A binder for this site on a bacterial putative acetyltransferase faces a mixed chemical problem. Loops present backbone groups that need hydrogen-bond partners, methionines and aromatic rings offer nonpolar surface, and acidic and basic side chains lie close together. All structures and binding outcomes described here come from computer models of the complex, not from measurement.

Target sequence: MLWSKKHAQQGWFEVDVRKEDVTAPDVIALLQDHLKSMTMHSPPESIHALNADRLRQPDVTFWSARENGILLGCGALKELNSRHGEIKSMKTSPHHVRKGAANRILRHMLEEARRRGYQRISLETGSMEAFLPARRLYEKAGFQYCDPFAHYKENPNSLFMTLNIS

Starting binder sequence: DEEDEIAAFQMSSEEMKQIGISEARGYAKENGIEYKDDKELIKVLEDLLKELKESSIKNPFLIQALKVAIQILKERQ

Predicted structure:
Amino acid sequence: MLWSKKHAQQGWFEVDVRKEDVTAPDVIALLQDHLKSMTMHSPPESIHALNADRLRQPDVTFWSARENGILLGCGALKELNSRHGEIKSMKTSPHHVRKGAANRILRHMLEEARRRGYQRISLETGSMEAFLPARRLYEKAGFQYCDPFAHYKENPNSLFMTLNIS
Amino acid sequence: DEEDEIAAFQMSSEEMKQIGISEARGYAKENGIEYKDDKELIKVLEDLLKELKESSIKNPFLIQALKVAIQILKERQ
Repeated sequence: MLWSKKHAQQGWFEVDVRKEDVTAPDVIALLQDHLKSMTMHSPPESIHALNADRLRQPDVTFWSARENGILLGCGALKELNSRHGEIKSMKTSPHHVRKGAANRILRHMLEEARRRGYQRISLETGSMEAFLPARRLYEKAGFQYCDPFAHYKENPNSLFMTLNIS
Repeated sequence: DEEDEIAAFQMSSEEMKQIGISEARGYAKENGIEYKDDKELIKVLEDLLKELKESSIKNPFLIQALKVAIQILKERQ
């Protein structure tokens, strides 16, 4: 244990990660704000409904990270099989950066993956430089780039990363 | 520390495809463009992608989403 009460009192341990309902109003707003930043020709609500349905499937667990009730980010873990999980939909609020929310969510998902008996956790994300902050998060956590997993195929617009967690 | 994340956005190819297709449909509707199949939708996607690349508007996430949608639809041809 390298952490002390001093670090907890500075707010680092105040970030609370919990299972969350995708339909919570502030979760909807976070996901829609992300879509608003990308979309120019369609209402973000039309895309949101499809994404929400996928996150509510029985093989997907969705978590939020909050500080004093304020939503900082979210992430999801999908079971590919009894030994292999996939991280999906890691998204953090641009209004609450540098609070450790993504790291906190990732550690929580890794702890859950170990508790479930997974041996491996993997992810797919975009290959463009705009996705680099997310890739750096996973690199710092020890994920390594890999070939496509499960049903994915190699393509120039995606990168795949994996971590052995036995 | 200062290495704690800045805002992070992870998107799968499925999410990017959905965004790209939705945007192409909205673009077509706004411009009165009809399309009847994926071959014609690919052309709509390509037209929108070209417009964004020539635009001063910086939207790298949408550019990536359009590229993913084009790639996936072409693989189905």

The binder is a 77-residue miniprotein with an extended N-terminal loop and three helices. The loop runs along target M90 to T92, helix 1 meets target M38 to S42, and helix 3 lies against target M128, F131 and N157. Each step mutates the parent, meaning the best design so far.

Step 1 changes S to Y at position 12, in the loop just before helix 1, where the serine grazes target K88 and E124. Predicted binding is about the same, and the parent stays. The tyrosine rests against target K88 while binder Q10 loses its packing there, so one contact may simply replace another.

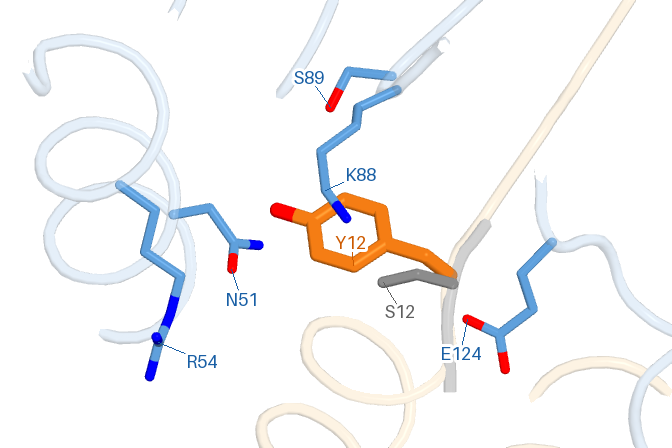
S to Y at position 12 near target K88 and E124, with the old side chain gray, the new one orange and target residues blue. These views use one predicted model apiece and draw its polar contacts as dashes; some don't hold up in repeat predictions, and the text doesn't count them.

Step 2 changes S to N at position 22 in helix 1, where the serine hydrogen-bonds to target S42 and touches target I47. The variant is level with the parent by the score and is set aside. Asparagine keeps only the I47 contact, suggesting that this hydrogen bond is dispensable.

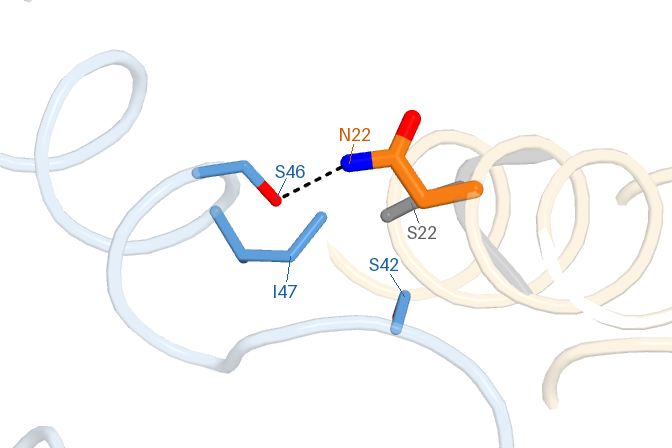
S to N at position 22, with target S42, S46 and I47.

Step 3 combines E to K at position 5, F to I at position 9 and G to Q at position 26. In the binder's loop, E5 hydrogen-bonds to the backbone of target A101 and A102, and F9 lies against target H34 and K91. In helix 1, G26 skims target H41. Predicted binding hardly moves, and none is kept. The lysine sits near the like charge of target R98, the isoleucine contacts target H34, M38 and F131, and the glutamine reaches H41. Gains and losses may cancel.

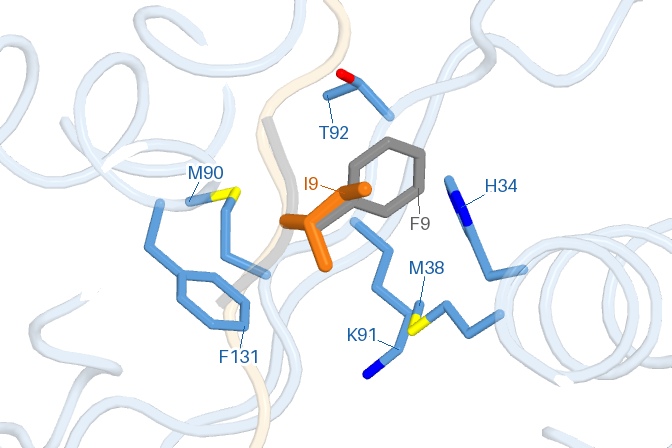
F to I at position 9, with target H34, M38, K91 and F131.

Step 4 changes P to M at position 60, at the start of helix 3, where the proline touches target A130. The result is an equivalent predicted binder, so proline stays. Methionine shifts to target M128, and binder K58 picks up contacts with target S37 to T39, apparently for no net benefit.

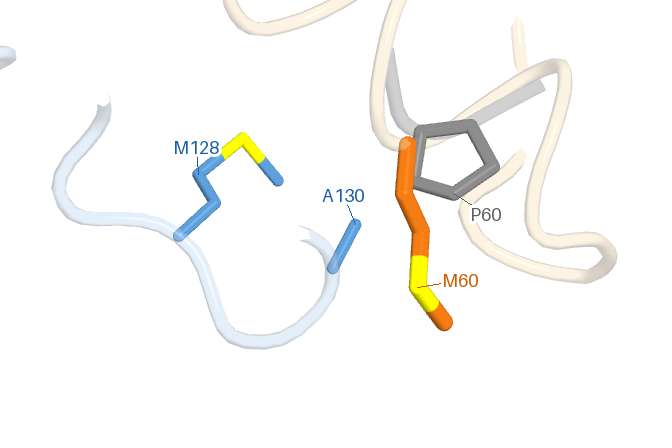
P to M at position 60, with target M128 and A130.

Step 5 makes three mutations in helix 1: M to Y at position 16, E to L at position 23 and G to H at position 26. The methionine contacts target F131, the glutamate hydrogen-bonds to the backbone of target M40, H41 and S42 and to the S42 hydroxyl, and the glycine lies just within reach of H41. Predicted binding is far weaker, and the set is dropped. The variant cannot be placed reliably on the target, so its contacts are unknown. A leucine side chain cannot accept hydrogen bonds, which makes loss of the glutamate a plausible cause, but crowding by either new ring could also be responsible.

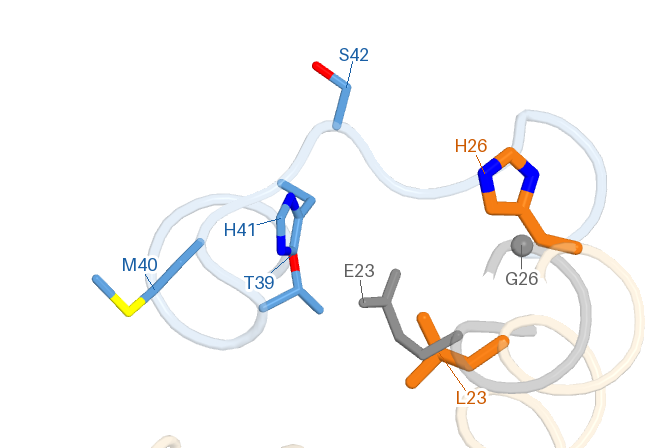
E to L at position 23 and G to H at position 26, with target T39 to S42.

Step 6 changes P to F at position 60, again replacing the proline that meets target A130. The score does not separate it from the parent, which stays. The ring only brushes target M128, so its added nonpolar surface seems to go unused.

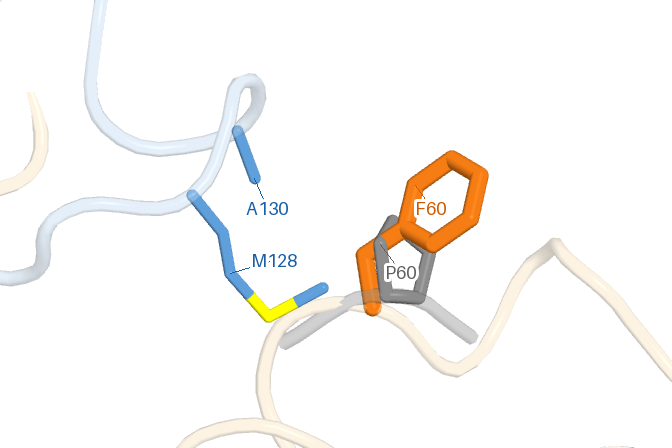
P to F at position 60, with target M128 and A130.

Step 7 combines Q to I at position 10, Y to W at position 27 and E to Q at position 30. The loop glutamine hydrogen-bonds to target Y138 and to the backbone of target I87, M90 and E124, while both helix 1 residues contact target H41. This variant is a poorer predicted binder and is discarded. The isoleucine touches M90 and Y138 without hydrogen bonds, the tryptophan scarcely reaches H41, and the new glutamine retains a hydrogen bond to it. A nonpolar group in a polar pocket may be costly, as may the reduced packing on H41, and the two cannot be separated here.

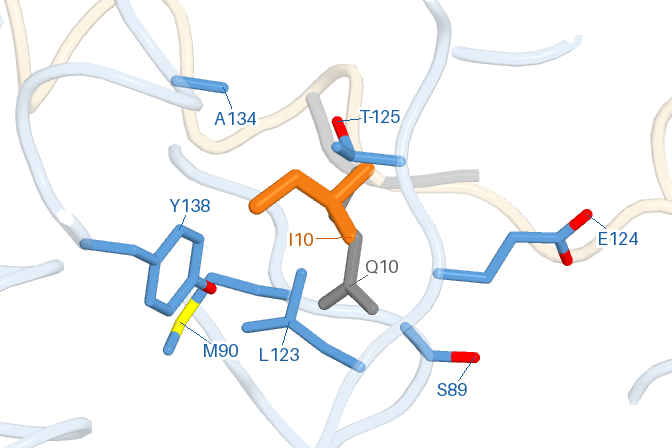
Q to I at position 10, with target M90, E124 and Y138.

Step 8 changes Q to N at position 10 alone, shortening the amide that reaches target I87, E124 and Y138. Predicted binding is comparable, and glutamine stays. Asparagine keeps only a hydrogen bond to the backbone of target M90, while binder E2 and E3 gain salt bridges to target R136 and K140. Either these compensate, or the glutamine's full network matters less than it appears to.

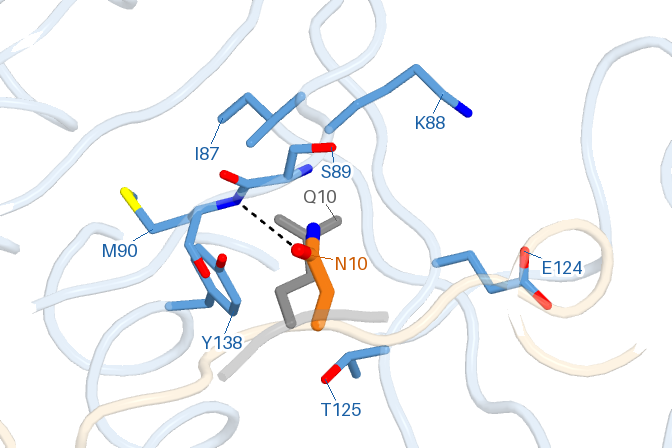
Q to N at position 10, with target I87, M90, E124 and Y138.

Step 9 changes F to H at position 9, whose ring lies against target H34 and K91. The variant is predicted to bind about as tightly and is not adopted. Histidine hydrogen-bonds to target H34 and touches target M38, so a more polar ring seems acceptable here.

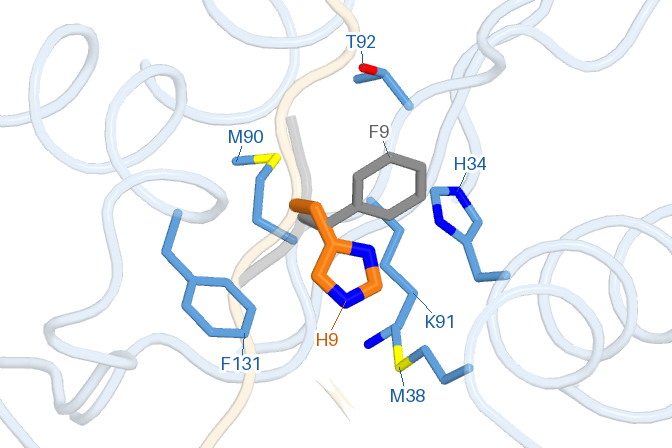
F to H at position 9, with target H34, M38 and K91.

Step 10 makes three loop mutations: D to F at position 4, A to E at position 8 and N to Q at position 59. The aspartate touches target R98, the alanine pairs its backbone with target T92, and the asparagine hydrogen-bonds to the backbone of target M38. Predicted binding is essentially unchanged, and the parent stands. The phenylalanine moves to target L137, the glutamate keeps the pairing and adds a side-chain bond to T92, and the glutamine trades M38 for target M40. These loops appear to accommodate several arrangements.

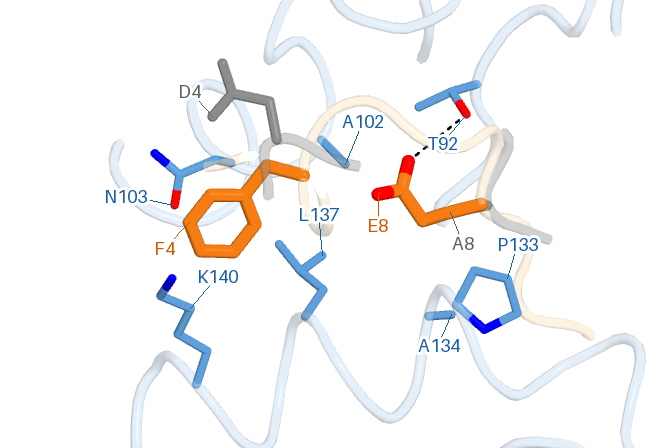
A to E at position 8 and D to F at position 4, with target T92, A134 and L137.

Step 11 changes I to V at position 57, a loop residue with no persistent target contact. The two designs are about even by the score, and isoleucine stays. Valine makes no lasting contact either, which probably explains the indifference.

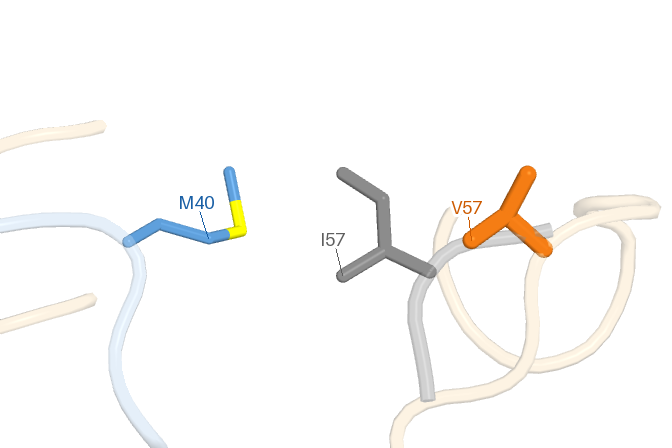
I to V at position 57, with target M40.

Step 12 changes S to D at position 12, where the serine makes only glancing contact with target K88 and E124. Predicted binding is stronger, and this design becomes the parent. The aspartate forms a salt bridge with K88 and packs against E124, despite the like charge of target E86 nearby. Binder Q10 and M11 also gain contacts with target T125, and binder E3 pairs with target K140. Since tyrosine reaches K88 without benefit, the likely advantage is complementary charge.

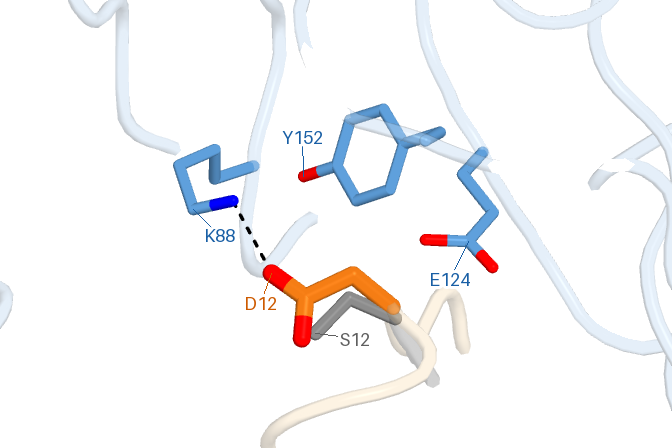
S to D at position 12, with target K88, E124 and Y152.

Step 13 changes Q to N at position 64 in helix 3. In the new parent, this glutamine hydrogen-bonds to target S127, M128 and N157 and touches target G126 and F131. Predicted binding is similar, so the mutation is left behind. Asparagine still contacts M128 and N157 but loses the hydrogen bonds, which may be worth little more than bonds to water.

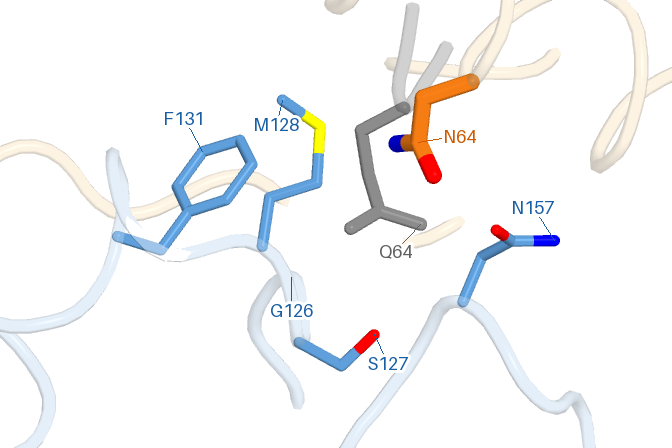
Q to N at position 64, with target S127, M128, F131 and N157.

Step 14 changes F to W at position 61, a helix 3 ring set against target M38, A130 and F131. The variant is neither a better nor a poorer predicted binder, and phenylalanine stays. Tryptophan meets the same residues, suggesting that the smaller ring already covers the patch. Binder Q10 and M11 lose their contacts with target T125 at no evident cost.

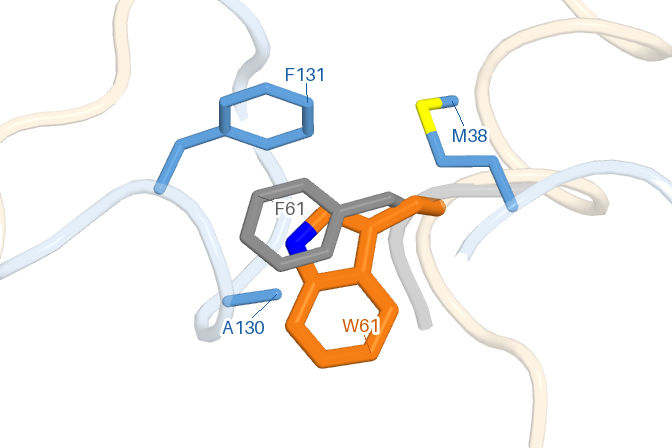
F to W at position 61, with target M38, A130 and F131.

Step 15 repeats P to F at position 60, now in the parent carrying D12, where the proline still touches target A130. The variant is inferior by the score and is rejected. The ring again hardly meets target M128, and binder Q10, Q64 and K67 lose contacts with target T125, S127 and N157, respectively. The first two losses are tolerated in other steps, so the contacts do not fully explain the result. A mutation that is neutral in one parent can evidently be a liability in another.

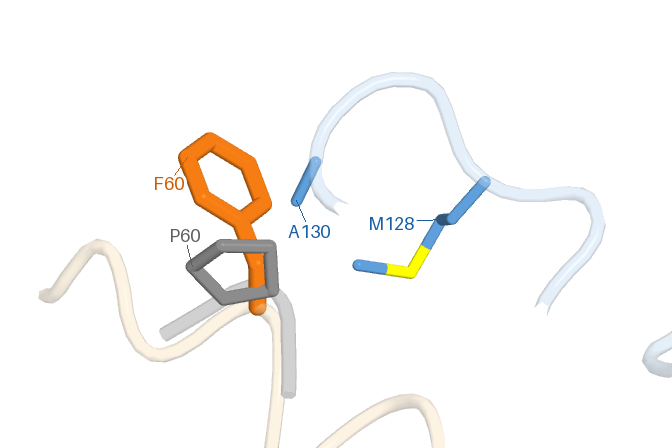
P to F at position 60, beside target M128 and A130.

Step 16 combines A to I at position 7, A to Q at position 8 and K to Q at position 67. Binder A7 touches target P94, binder A8 pairs its backbone with target T92, and the helix 3 lysine rests on target N157. The variant is predicted to bind more tightly, and all three mutations are carried forward. The loop shifts register: binder I7 takes over the T92 pairing and contacts target A134 and L137, while binder I6 moves from target P133 to V97. Both new glutamines make only marginal contact. Burial of the isoleucine beside the backbone pairing is a plausible source of the gain, though no variant isolates it.

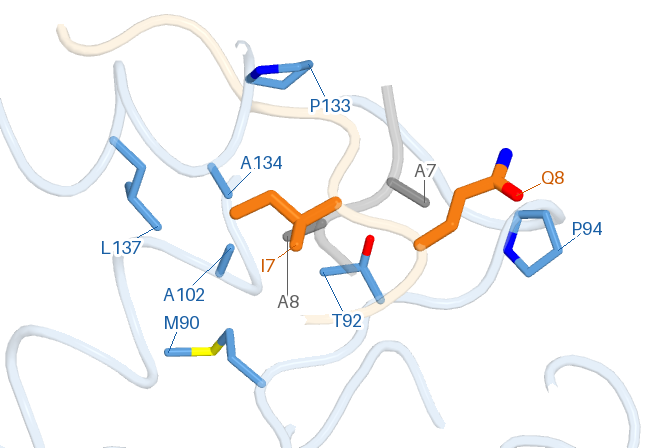
A to I at position 7 and A to Q at position 8, with target T92, P94, A134 and L137.

Step 17 changes Q to K at position 71 in helix 3, where the glutamine hydrogen-bonds to the backbone of target E154 and touches target N155. The result is a better predicted binder and is kept. Lysine gives up that bond and lies along target N155 and P156. Elsewhere, binder N59 regains its bond to the backbone of target M38, and binder I7 leaves target L137. The longer chain may pack better, or its charge may suit the nearby E154, but no salt bridge appears and the cause remains uncertain.

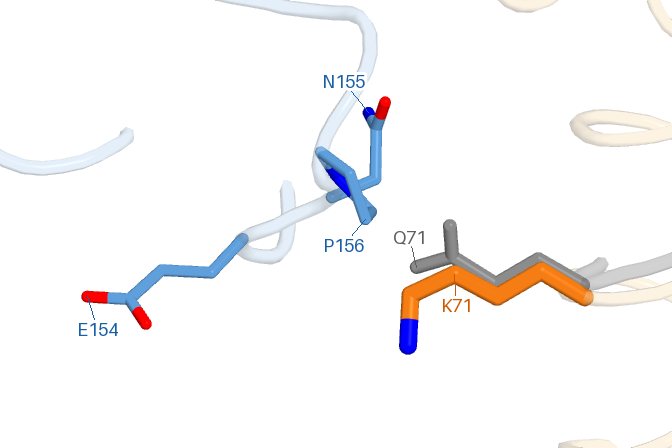
Q to K at position 71, with target E154, N155 and P156.

The best design overall comes from step 17 and carries I7, Q8, D12, Q67 and K71. It is a far better predicted binder than the starting design, and its interface is modelled with confidence.

Final binder sequence: DEEDEIIQFQMDSEEMKQIGISEARGYAKENGIEYKDDKELIKVLEDLLKELKESSIKNPFLIQALQVAIKILKERQ

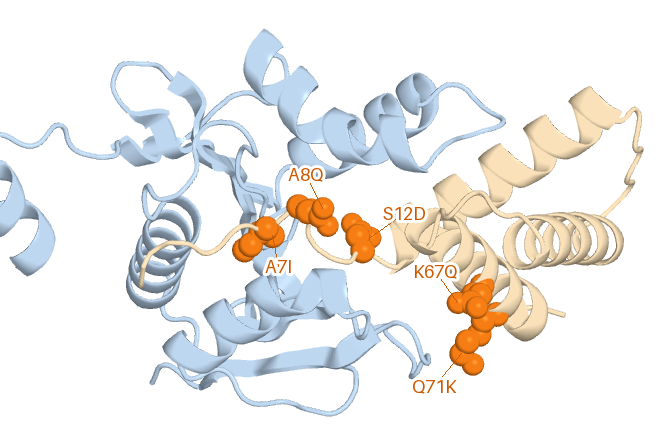
The final complex, with the target pale blue, the binder pale orange and the side chains that differ from the start as orange spheres.

The predictions favor a binder whose extended loop pairs its backbone with target M90 and T92. The clearest side-chain preferences, each supported by a single mutation, are aspartate at position 12 facing target K88 and lysine at position 71 along target N155 and P156. The best model also places isoleucine at position 7 among target M90, A102 and A134, although that residue arrives together with binder Q8 and Q67. The rest of the modelled interface rests on an amide at position 10, a carboxylate at position 23 against the backbone of target M40 to S42, binder Y27 and E30 on target H41, and an aromatic ring at position 61 on target M38 and F131.

The predictions argue against nonpolar replacements at binder positions 10 and 23 and against larger rings along helix 1, with the caution that this evidence comes from combined mutations. Phenylalanine at position 60 is neutral at best. Binder positions 9, 22, 57 and 64 tolerate the substitutions tried, but none of those variants strengthens predicted binding.